Client: An arginine, the last of three in a row, sits on a strand at this site of a PDZ domain-containing protein from an Acidobacteriota bacterium.

The target sequence is: MLTTGYVRHLWLGVGSTVNLADFPDLANALRLGTDRGLMIIETYQNSPASRAGLRGATDVVRVGRRRLPVGGDVILEFQGKAINSAQELASEIDHYKAGDKVTVTVLRGNRKIDIPVTLEEAPRQ

The starting nanobody is: QVQLVESVGGLVQPGDSLRLSCAASGPGLQPLNHAWFRQVPGKEREFVSHIILNIKADYADSVEGRFTISRDSAKRTVYLQMNTLAPEDTAAYYCAAAQELDDDDFYESEFDSWGQGTLVTVSS

This is the structural model for those sequences.
Amino acid sequence: MLTTGYVRHLWLGVGSTVNLADFPDLANALRLGTDRGLMIIETYQNSPASRAGLRGATDVVRVGRRRLPVGGDVILEFQGKAINSAQELASEIDHYKAGDKVTVTVLRGNRKIDIPVTLEEAPRQ
Amino acid sequence: QVQLVESVGGLVQPGDSLRLSCAASGPGLQPLNHAWFRQVPGKEREFVSHIILNIKADYADSVEGRFTISRDSAKRTVYLQMNTLAPEDTAAYYCAAAQELDDDDFYESEFDSWGQGTLVTVSS
Repeated sequence: MLTTGYVRHLWLGVGSTVNLADFPDLANALRLGTDRGLMIIETYQNSPASRAGLRGATDVVRVGRRRLPVGGDVILEFQGKAINSAQELASEIDHYKAGDKVTVTVLRGNRKIDIPVTLEEAPRQ
Repeated sequence: QVQLVESVGGLVQPGDSLRLSCAASGPGLQPLNHAWFRQVPGKEREFVSHIILNIKADYADSVEGRFTISRDSAKRTVYLQMNTLAPEDTAAYYCAAAQELDDDDFYESEFDSWGQGTLVTVSS
């Protein structure tokens, strides 16, 4: 549907993530059950992610000279499709509409959990 | 570009408490790393405290146990609770922020956004 004056974009409200593929030894060091996925650093307040209970980082670890927030939910799948980058996740979200209920599969600790999320239009900024 | 605004400081007596706030405005998420620095006129600016997200905080030895840094993501604000204030705590207090977590150094050069500073005076 065409709306006046702008293009609407959907979002989950997942902000920053750590792509585990960029840190090949990190999953093993943290004893995660995956070597891929998007580990959530922080979600936007009042967003689909926060309302659905997606969790951000709980700890900070040193990786070389960098400090890396860790311990957040690791996004593995969106609507059953494997997610390997933030760009891929954004692209998959674009197939849906505001109000659509989708399933985000995450690794939380050592458990794989399906979390229902209701998509919304991104806030105008 | 994140903009940082400190609360108004104050004039207090030794032993008093004061809470400073630092509001972050601008698009996107609040910066991950926030810090407070202070400067006595004629001296170098010195580190007071920093916080990463709401999970890791560090303090200068001179304030540990008396000062507490905290972060409120809903309000996009960082606080410095200063208890048991003494005359040596008199200074201009500056909040700072960094978007990236490149290093765990507490040098001024690690922070890319700064507030204007706010004066705290503890009477002698």

Numbering runs sequentially along each chain, with no antibody scheme. How do the two meet?

Consultant: All structures and outcomes here are computed rather than measured, with each effect drawn from a comparison of predicted interfaces. That arginine is target Arg67, whose backbone hydrogen-bonds to the backbone of Leu101 in the binder's CDR3. In CDR2, binder Ile52 and Lys56 touch target Val60, binder Leu53 meets target Ile41, Glu42 and Pro69, and binder Ile55 lies along target Ala57 to Val60. Each step starts from the best design so far, the parent.

Client: The K56M variant and the parent bind about equally. True or false?

Consultant: False; the variant is predicted to bind worse. Binder Lys56 rests against target Val60, but with methionine no reliable pose emerges. Methionine keeps a long chain and drops the charge, so the charge may matter, though that contact does not show why. Lys56 stays.

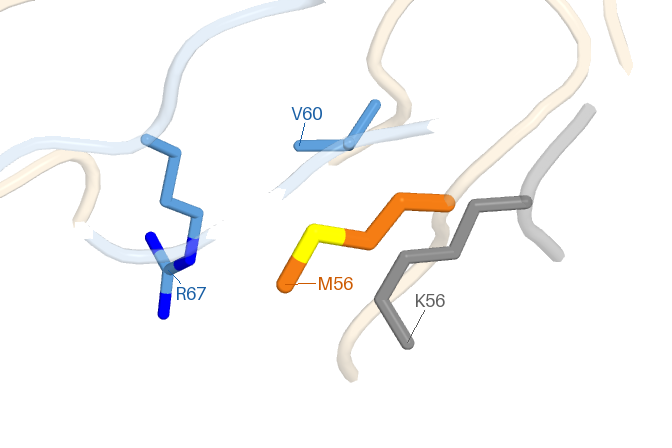
K56M beside target Val60 and Arg67, with the old side chain gray, the new one orange and target residues blue. Only one of the repeated predictions is pictured each time, with dashes for its possible hydrogen bonds; a bond that most other predictions lack is treated as absent in the text.

Client: Is binding enhanced by D104S?

Consultant: No, predicted binding is essentially unaltered. In CDR3, Asp104 only grazes target Arg67. Serine lies against it and hydrogen-bonds to target Arg62, while binder Asp103 gains a backbone hydrogen bond with target Arg65. These gains may offset losing a negative charge near arginines. The parent stands.

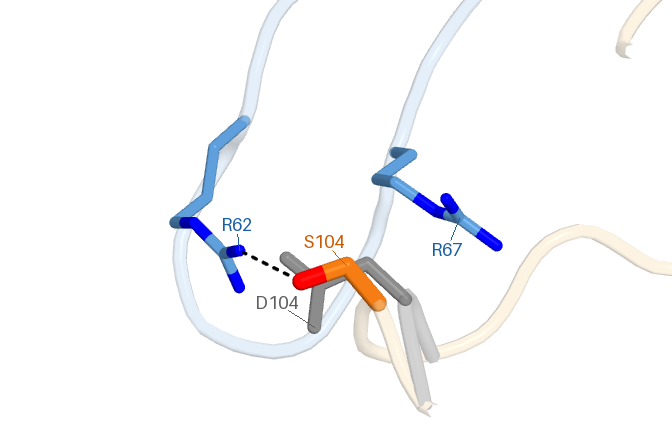
D104S with target Arg62 and Arg67.

Client: With L29P and I55L together, is binding tighter or looser?

Consultant: Far tighter, as modelled, and both substitutions enter the parent. In CDR1, Pro29 keeps leucine's contact with target Tyr44 but not Gly15. Binder Leu55 covers target Ala57, Thr58, Asp59 and Val60, as isoleucine does. Elsewhere, binder Ile52 reaches target Pro69, and target Arg67 gains contact with binder Lys56 and a salt bridge to binder Asp58, while binder Leu101 loses its packing against both target residues. Proline may stiffen its loop, or leucine may fit better; this step cannot separate them.

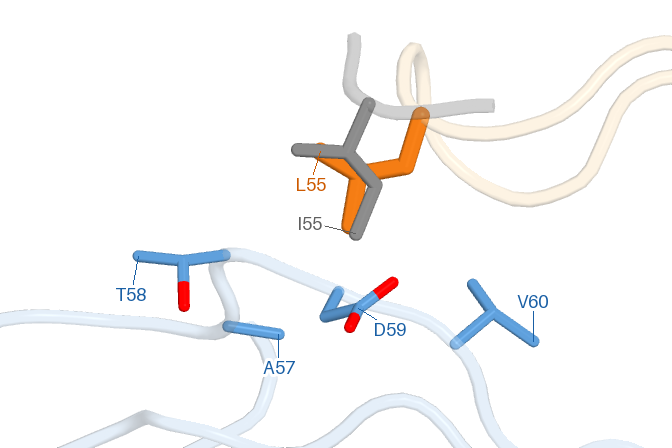
I55L with target Ala57, Thr58, Asp59 and Val60.

Client: Would D104E make the binder better?

Consultant: Probably not; predicted binding looks unchanged. In this parent, binder Asp104 forms salt bridges with target Arg62 and Arg67. The longer glutamate keeps only the first, and binder Lys56 slips off target Arg67. Retaining the charge may be enough here. Asp104 stays.

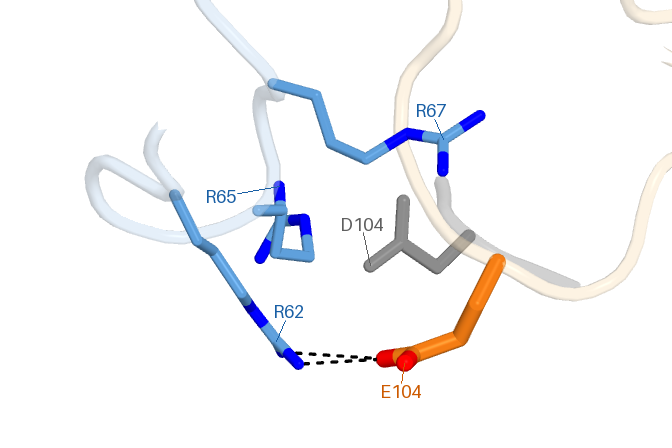
D104E with target Arg62, Arg65 and Arg67.

Client: Is G26L with K56L likely to harm binding?

Consultant: Yes, harm is predicted, so neither is kept. Position 26 in CDR1 has no lasting target contact with either residue. Binder Leu56 still touches target Arg67 and removes lysine's like-charge pairing with it, which sounds helpful. However, binder Gln99 loses a hydrogen bond to target Ser16, and binder Leu101 replaces Ile52 against target Pro69. Either substitution could be responsible.

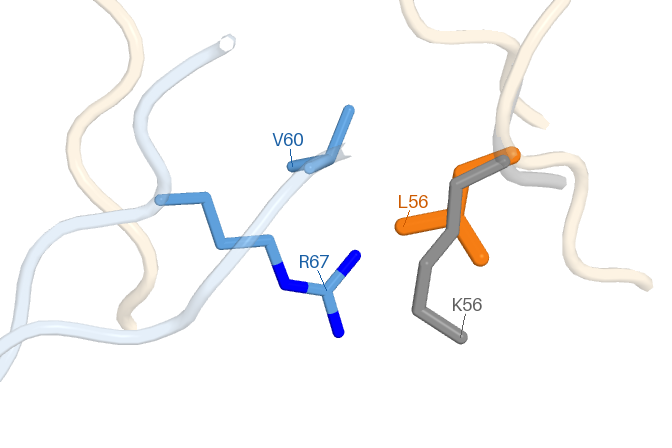
K56L with target Val60 and Arg67.

Client: Estimate whether L53I improves, impairs or maintains binding.

Consultant: It is expected to impair it. Binder Leu53 spans target Ile41, Glu42 and Pro69, whereas isoleucine reaches only Pro69, and binder Lys56 leaves target Arg67. The two side chains are the same size, so branching nearer the backbone probably spoils the fit. Leu53 stays.

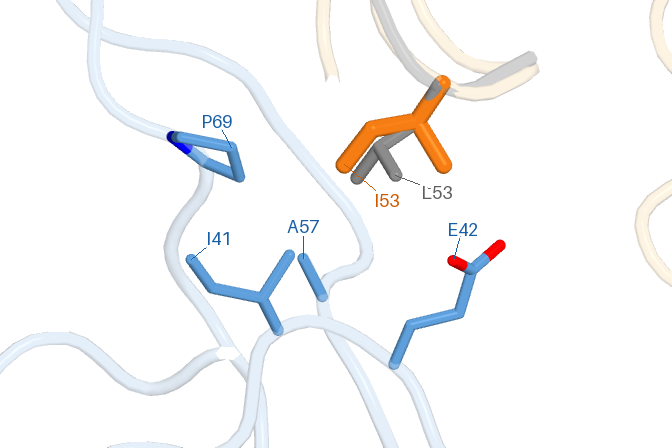
L53I with target Ile41, Glu42, Ala57 and Pro69.

Client: N33Y with L101K leaves binding about the same. True or false?

Consultant: False; the pair is predicted to bind better and joins the parent. In CDR1, Asn33 has no settled contact, but the longer tyrosine hydrogen-bonds to the backbone of target Arg67. Binder position 101 only brushes target Arg66 either way. Binder Ile52 gains target Arg67, binder Lys56 shifts from there to target Val60, and binder Asp103 settles against target Arg65, although binder Glu100 loses its salt bridge to target Arg66. Tyrosine's bond is a plausible contributor, but the substitutions arrive together.

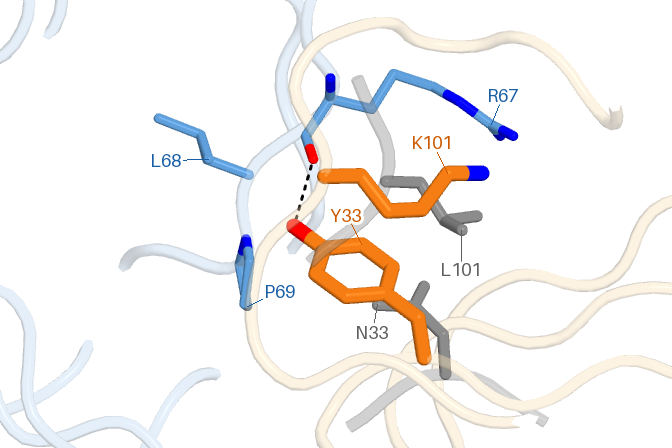
N33Y and L101K with target Arg67, Leu68 and Pro69.

Client: Does D58F enhance binding?

Consultant: No, modelled binding is diminished. In CDR2, Asp58 forms a salt bridge with target Arg67. Phenylalanine lies against that arginine but cannot pair with its charge, apparently a poor trade. Binder Asp104 also loses contact with target Arg66. The parent stands.

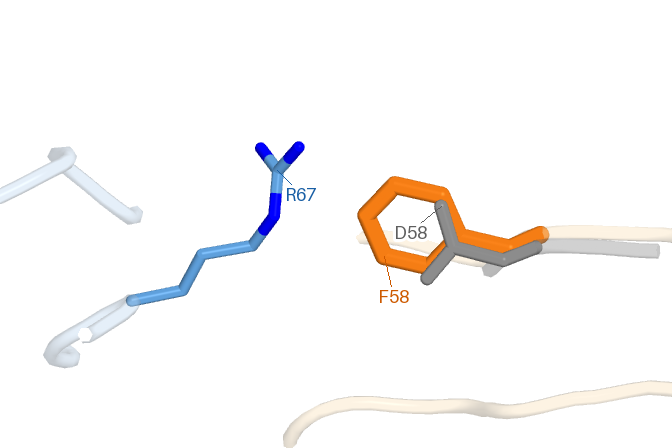
D58F with target Arg67.

Client: Does the variant with L55G and D104G hold the target more tightly or more loosely?

Consultant: Far more loosely, by prediction, and it is dropped. Binder Leu55 covers target Ala57 to Val60, while binder Asp104 now bridges target Arg62 and Arg67, touches Arg66 and bonds to the backbone of Arg65. The variant has no dependable pose. Glycines remove both side chains and may loosen both loops, but their shares of the loss are unknown.

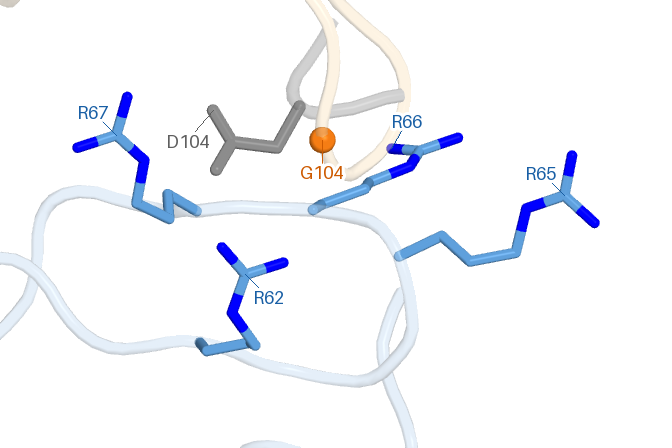
D104G, laid onto the parent's pose, with target Arg62, Arg65, Arg66 and Arg67.

Client: Would D102E improve the binder?

Consultant: Probably not; the prediction is about level. Either acid at this CDR3 position only skims target Arg65 and Arg66, so extra length seems to offer little. Asp102 stays.

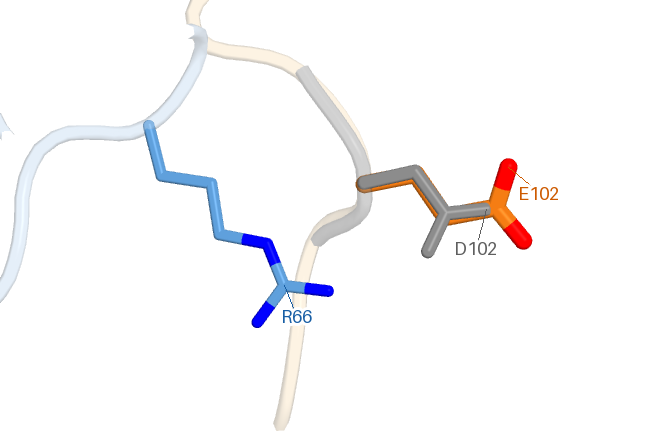
D102E with target Arg66.

Client: Is L55V likely to be harmful?

Consultant: Yes, the predicted loss is large. Binder Val55 still meets target Thr58, Asp59 and Val60, but loses Ala57. The shorter side chain probably cannot span the patch, and a contact gained between binder Pro29 and target Tyr44 does not compensate. Leu55 stays.

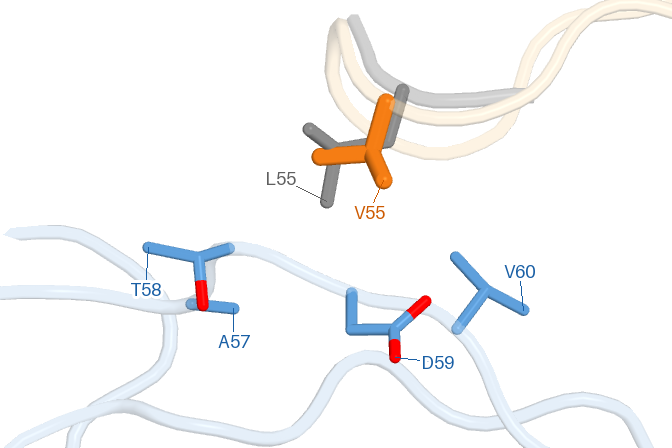
L55V with target Ala57, Thr58, Asp59 and Val60.

Client: Does D58E improve, impair or maintain binding?

Consultant: It is expected to impair it severely. Binder Glu58 keeps the salt bridge to target Arg67, yet binder Ile52 loses target Pro69 and binder Asp104 loses target Arg66. The longer acid may nudge the interface out of place, though the contacts hardly explain so large a drop. Asp58 stays.

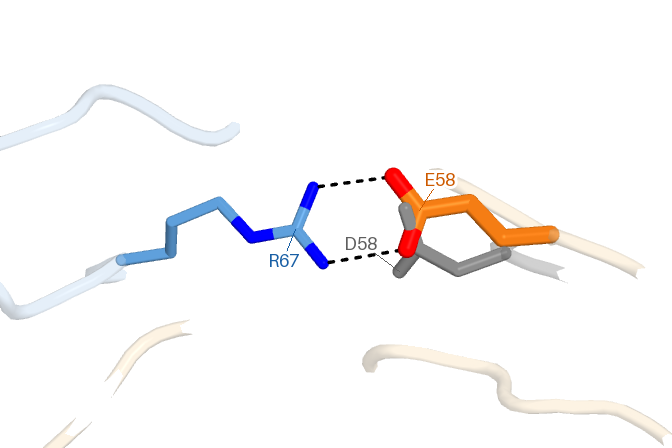
D58E with target Arg67.

Client: The L32T variant binds about as well as the parent. True or false?

Consultant: False; it is predicted to bind better and becomes the parent. In CDR1, Leu32 leans on target Ile41, whereas threonine meets target Pro69, which binder Ile52 gives up. The smaller residue may seat the loop more comfortably, but the swap of contacts does not settle the reason.

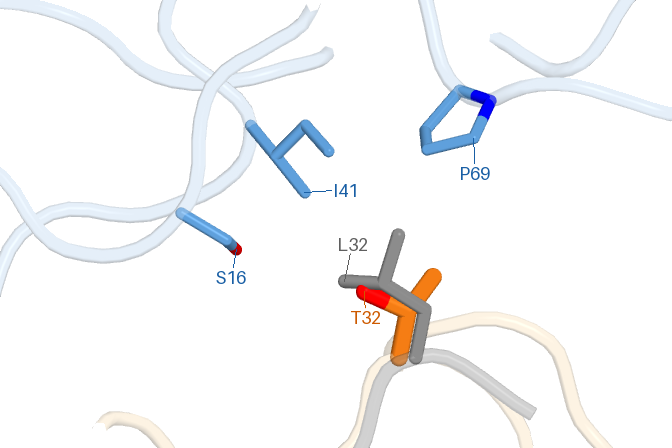
L32T with target Ser16, Ile41 and Pro69.

Client: Is binding enhanced by H50N with L55F?

Consultant: No, computed binding is greatly diminished, and neither is kept. Position 50 in CDR2 only grazes target Arg67 before and after. Binder Phe55 keeps target Ala57 to Asp59 but loses Val60. Binder Gly28, Pro29 and Asp104 lose contacts with target Tyr44, Ser16 and Arg62 respectively, while new ones appear, including a salt bridge from binder Asp105 to target Arg67. The bulky ring may shift the whole binder, though H50N could contribute.

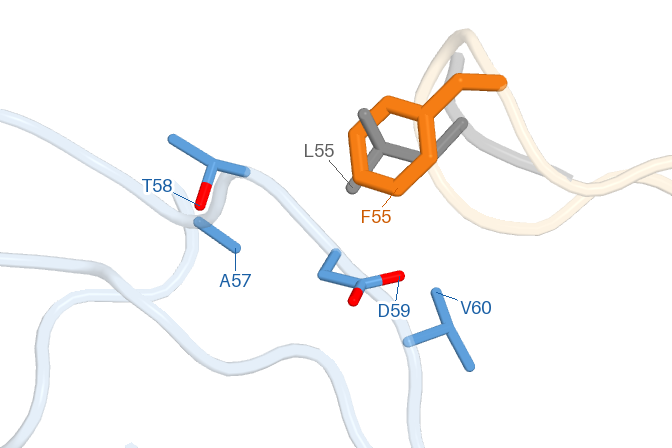
L55F with target Ala57, Thr58, Asp59 and Val60.

Client: Do T32V and L55N together tighten or loosen binding?

Consultant: They are predicted to loosen it greatly. In the parent, binder Thr32 touches target Pro69 and binder Leu55 covers target Ala57 to Val60; the variant cannot be placed with confidence. Valine removes a hydroxyl, and asparagine puts a polar amide where a hydrophobic side chain fits. Either could hurt, and both are dropped.

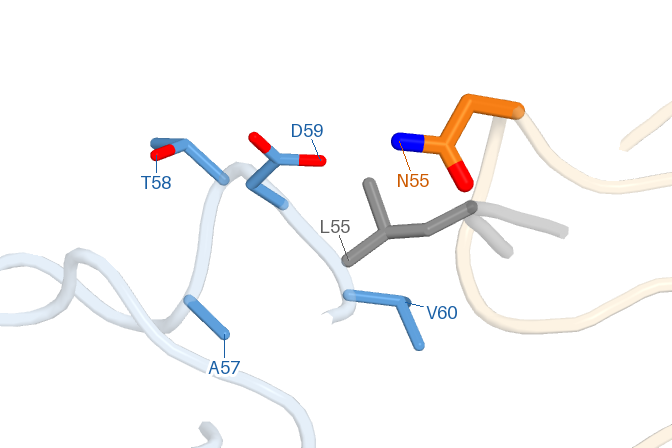
L55N with target Ala57, Thr58, Asp59 and Val60.

Client: Would I52F make a better binder?

Consultant: Probably not; it looks far worse in the prediction. Binder Ile52 nestles against target Val60 and Arg67, and phenylalanine yields no trustworthy pose. There may be too little room for a rigid ring. Ile52 stays.

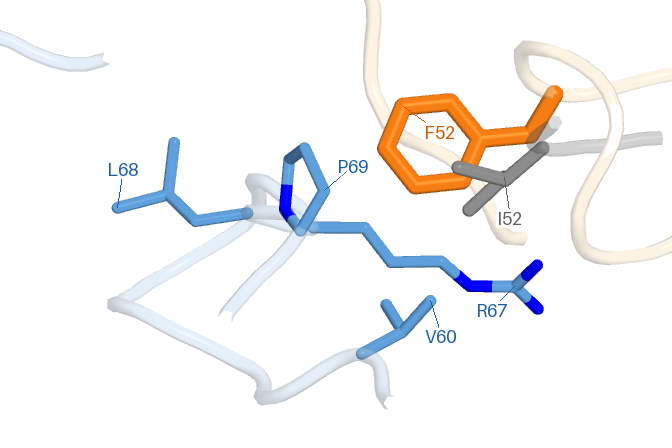
I52F with target Val60, Arg67, Leu68 and Pro69.

Client: Is Y33Q likely to hurt binding?

Consultant: Yes, it is expected to hurt badly. Binder Tyr33 hydrogen-bonds to the backbone of target Arg67, which glutamine scarcely reaches. Binder Gly28, Pro29 and Thr32 also lose contacts with target Tyr44, Ser16 and Pro69, and binder Lys56 comes close to the like charge of target Arg67. Tyrosine therefore seems to brace CDR1 as well as supply a bond, and it stays.

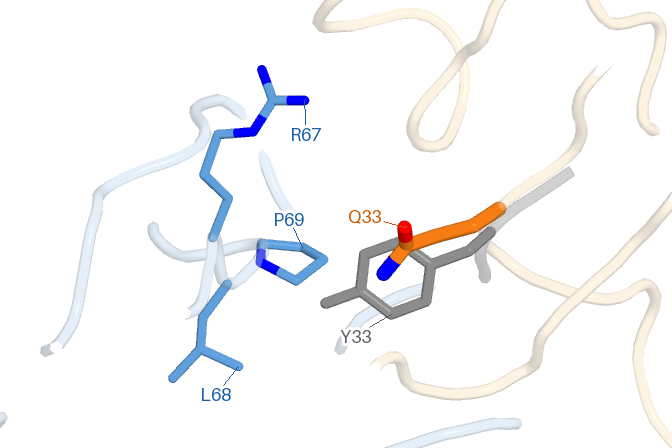
Y33Q with target Arg67, Leu68 and Pro69.

Client: Which design is best overall?

Consultant: The one carrying L29P, L32T, N33Y, I55L and L101K. It is predicted to bind far better than the start, with a confidently modelled interface.

Its sequence is: QVQLVESVGGLVQPGDSLRLSCAASGPGPQPTYHAWFRQVPGKEREFVSHIILNLKADYADSVEGRFTISRDSAKRTVYLQMNTLAPEDTAAYYCAAAQEKDDDDFYESEFDSWGQGTLVTVSS

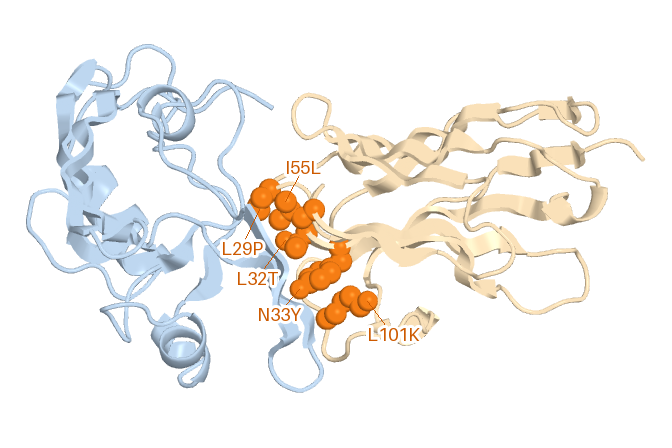
The whole final complex, with the target pale blue, the binder pale orange and side chains that differ from the start as orange spheres.

Client: What does this target want from a binder?

Consultant: The predictions favor closely fitted aliphatic side chains in CDR2: Leu55 along target Ala57 to Val60, Leu53 across target Ile41, Glu42 and Pro69, and Ile52 against target Val60 and Arg67. Around the target's arginines they favor binder Asp58 for a short salt bridge to Arg67, and binder Tyr33 for a bond to its backbone. Binder Asp103 and Asp104 add salt bridges to that positive patch, though position 104 tolerates serine or glutamate in earlier parents. In CDR1, threonine is preferred to leucine at 32, and Pro29 lies on target Gly15, Ser16 and Tyr44, although its own benefit is never isolated.

On the binder, the predictions argue against valine at 55, isoleucine at 53, phenylalanine at 52, methionine at 56, glutamine at 33, and glutamate or phenylalanine at 58. Glycine, asparagine and phenylalanine at 55 also fare badly, each alongside another substitution. Matching charge or hydrophobicity alone appears insufficient here, because length and branching must fit too.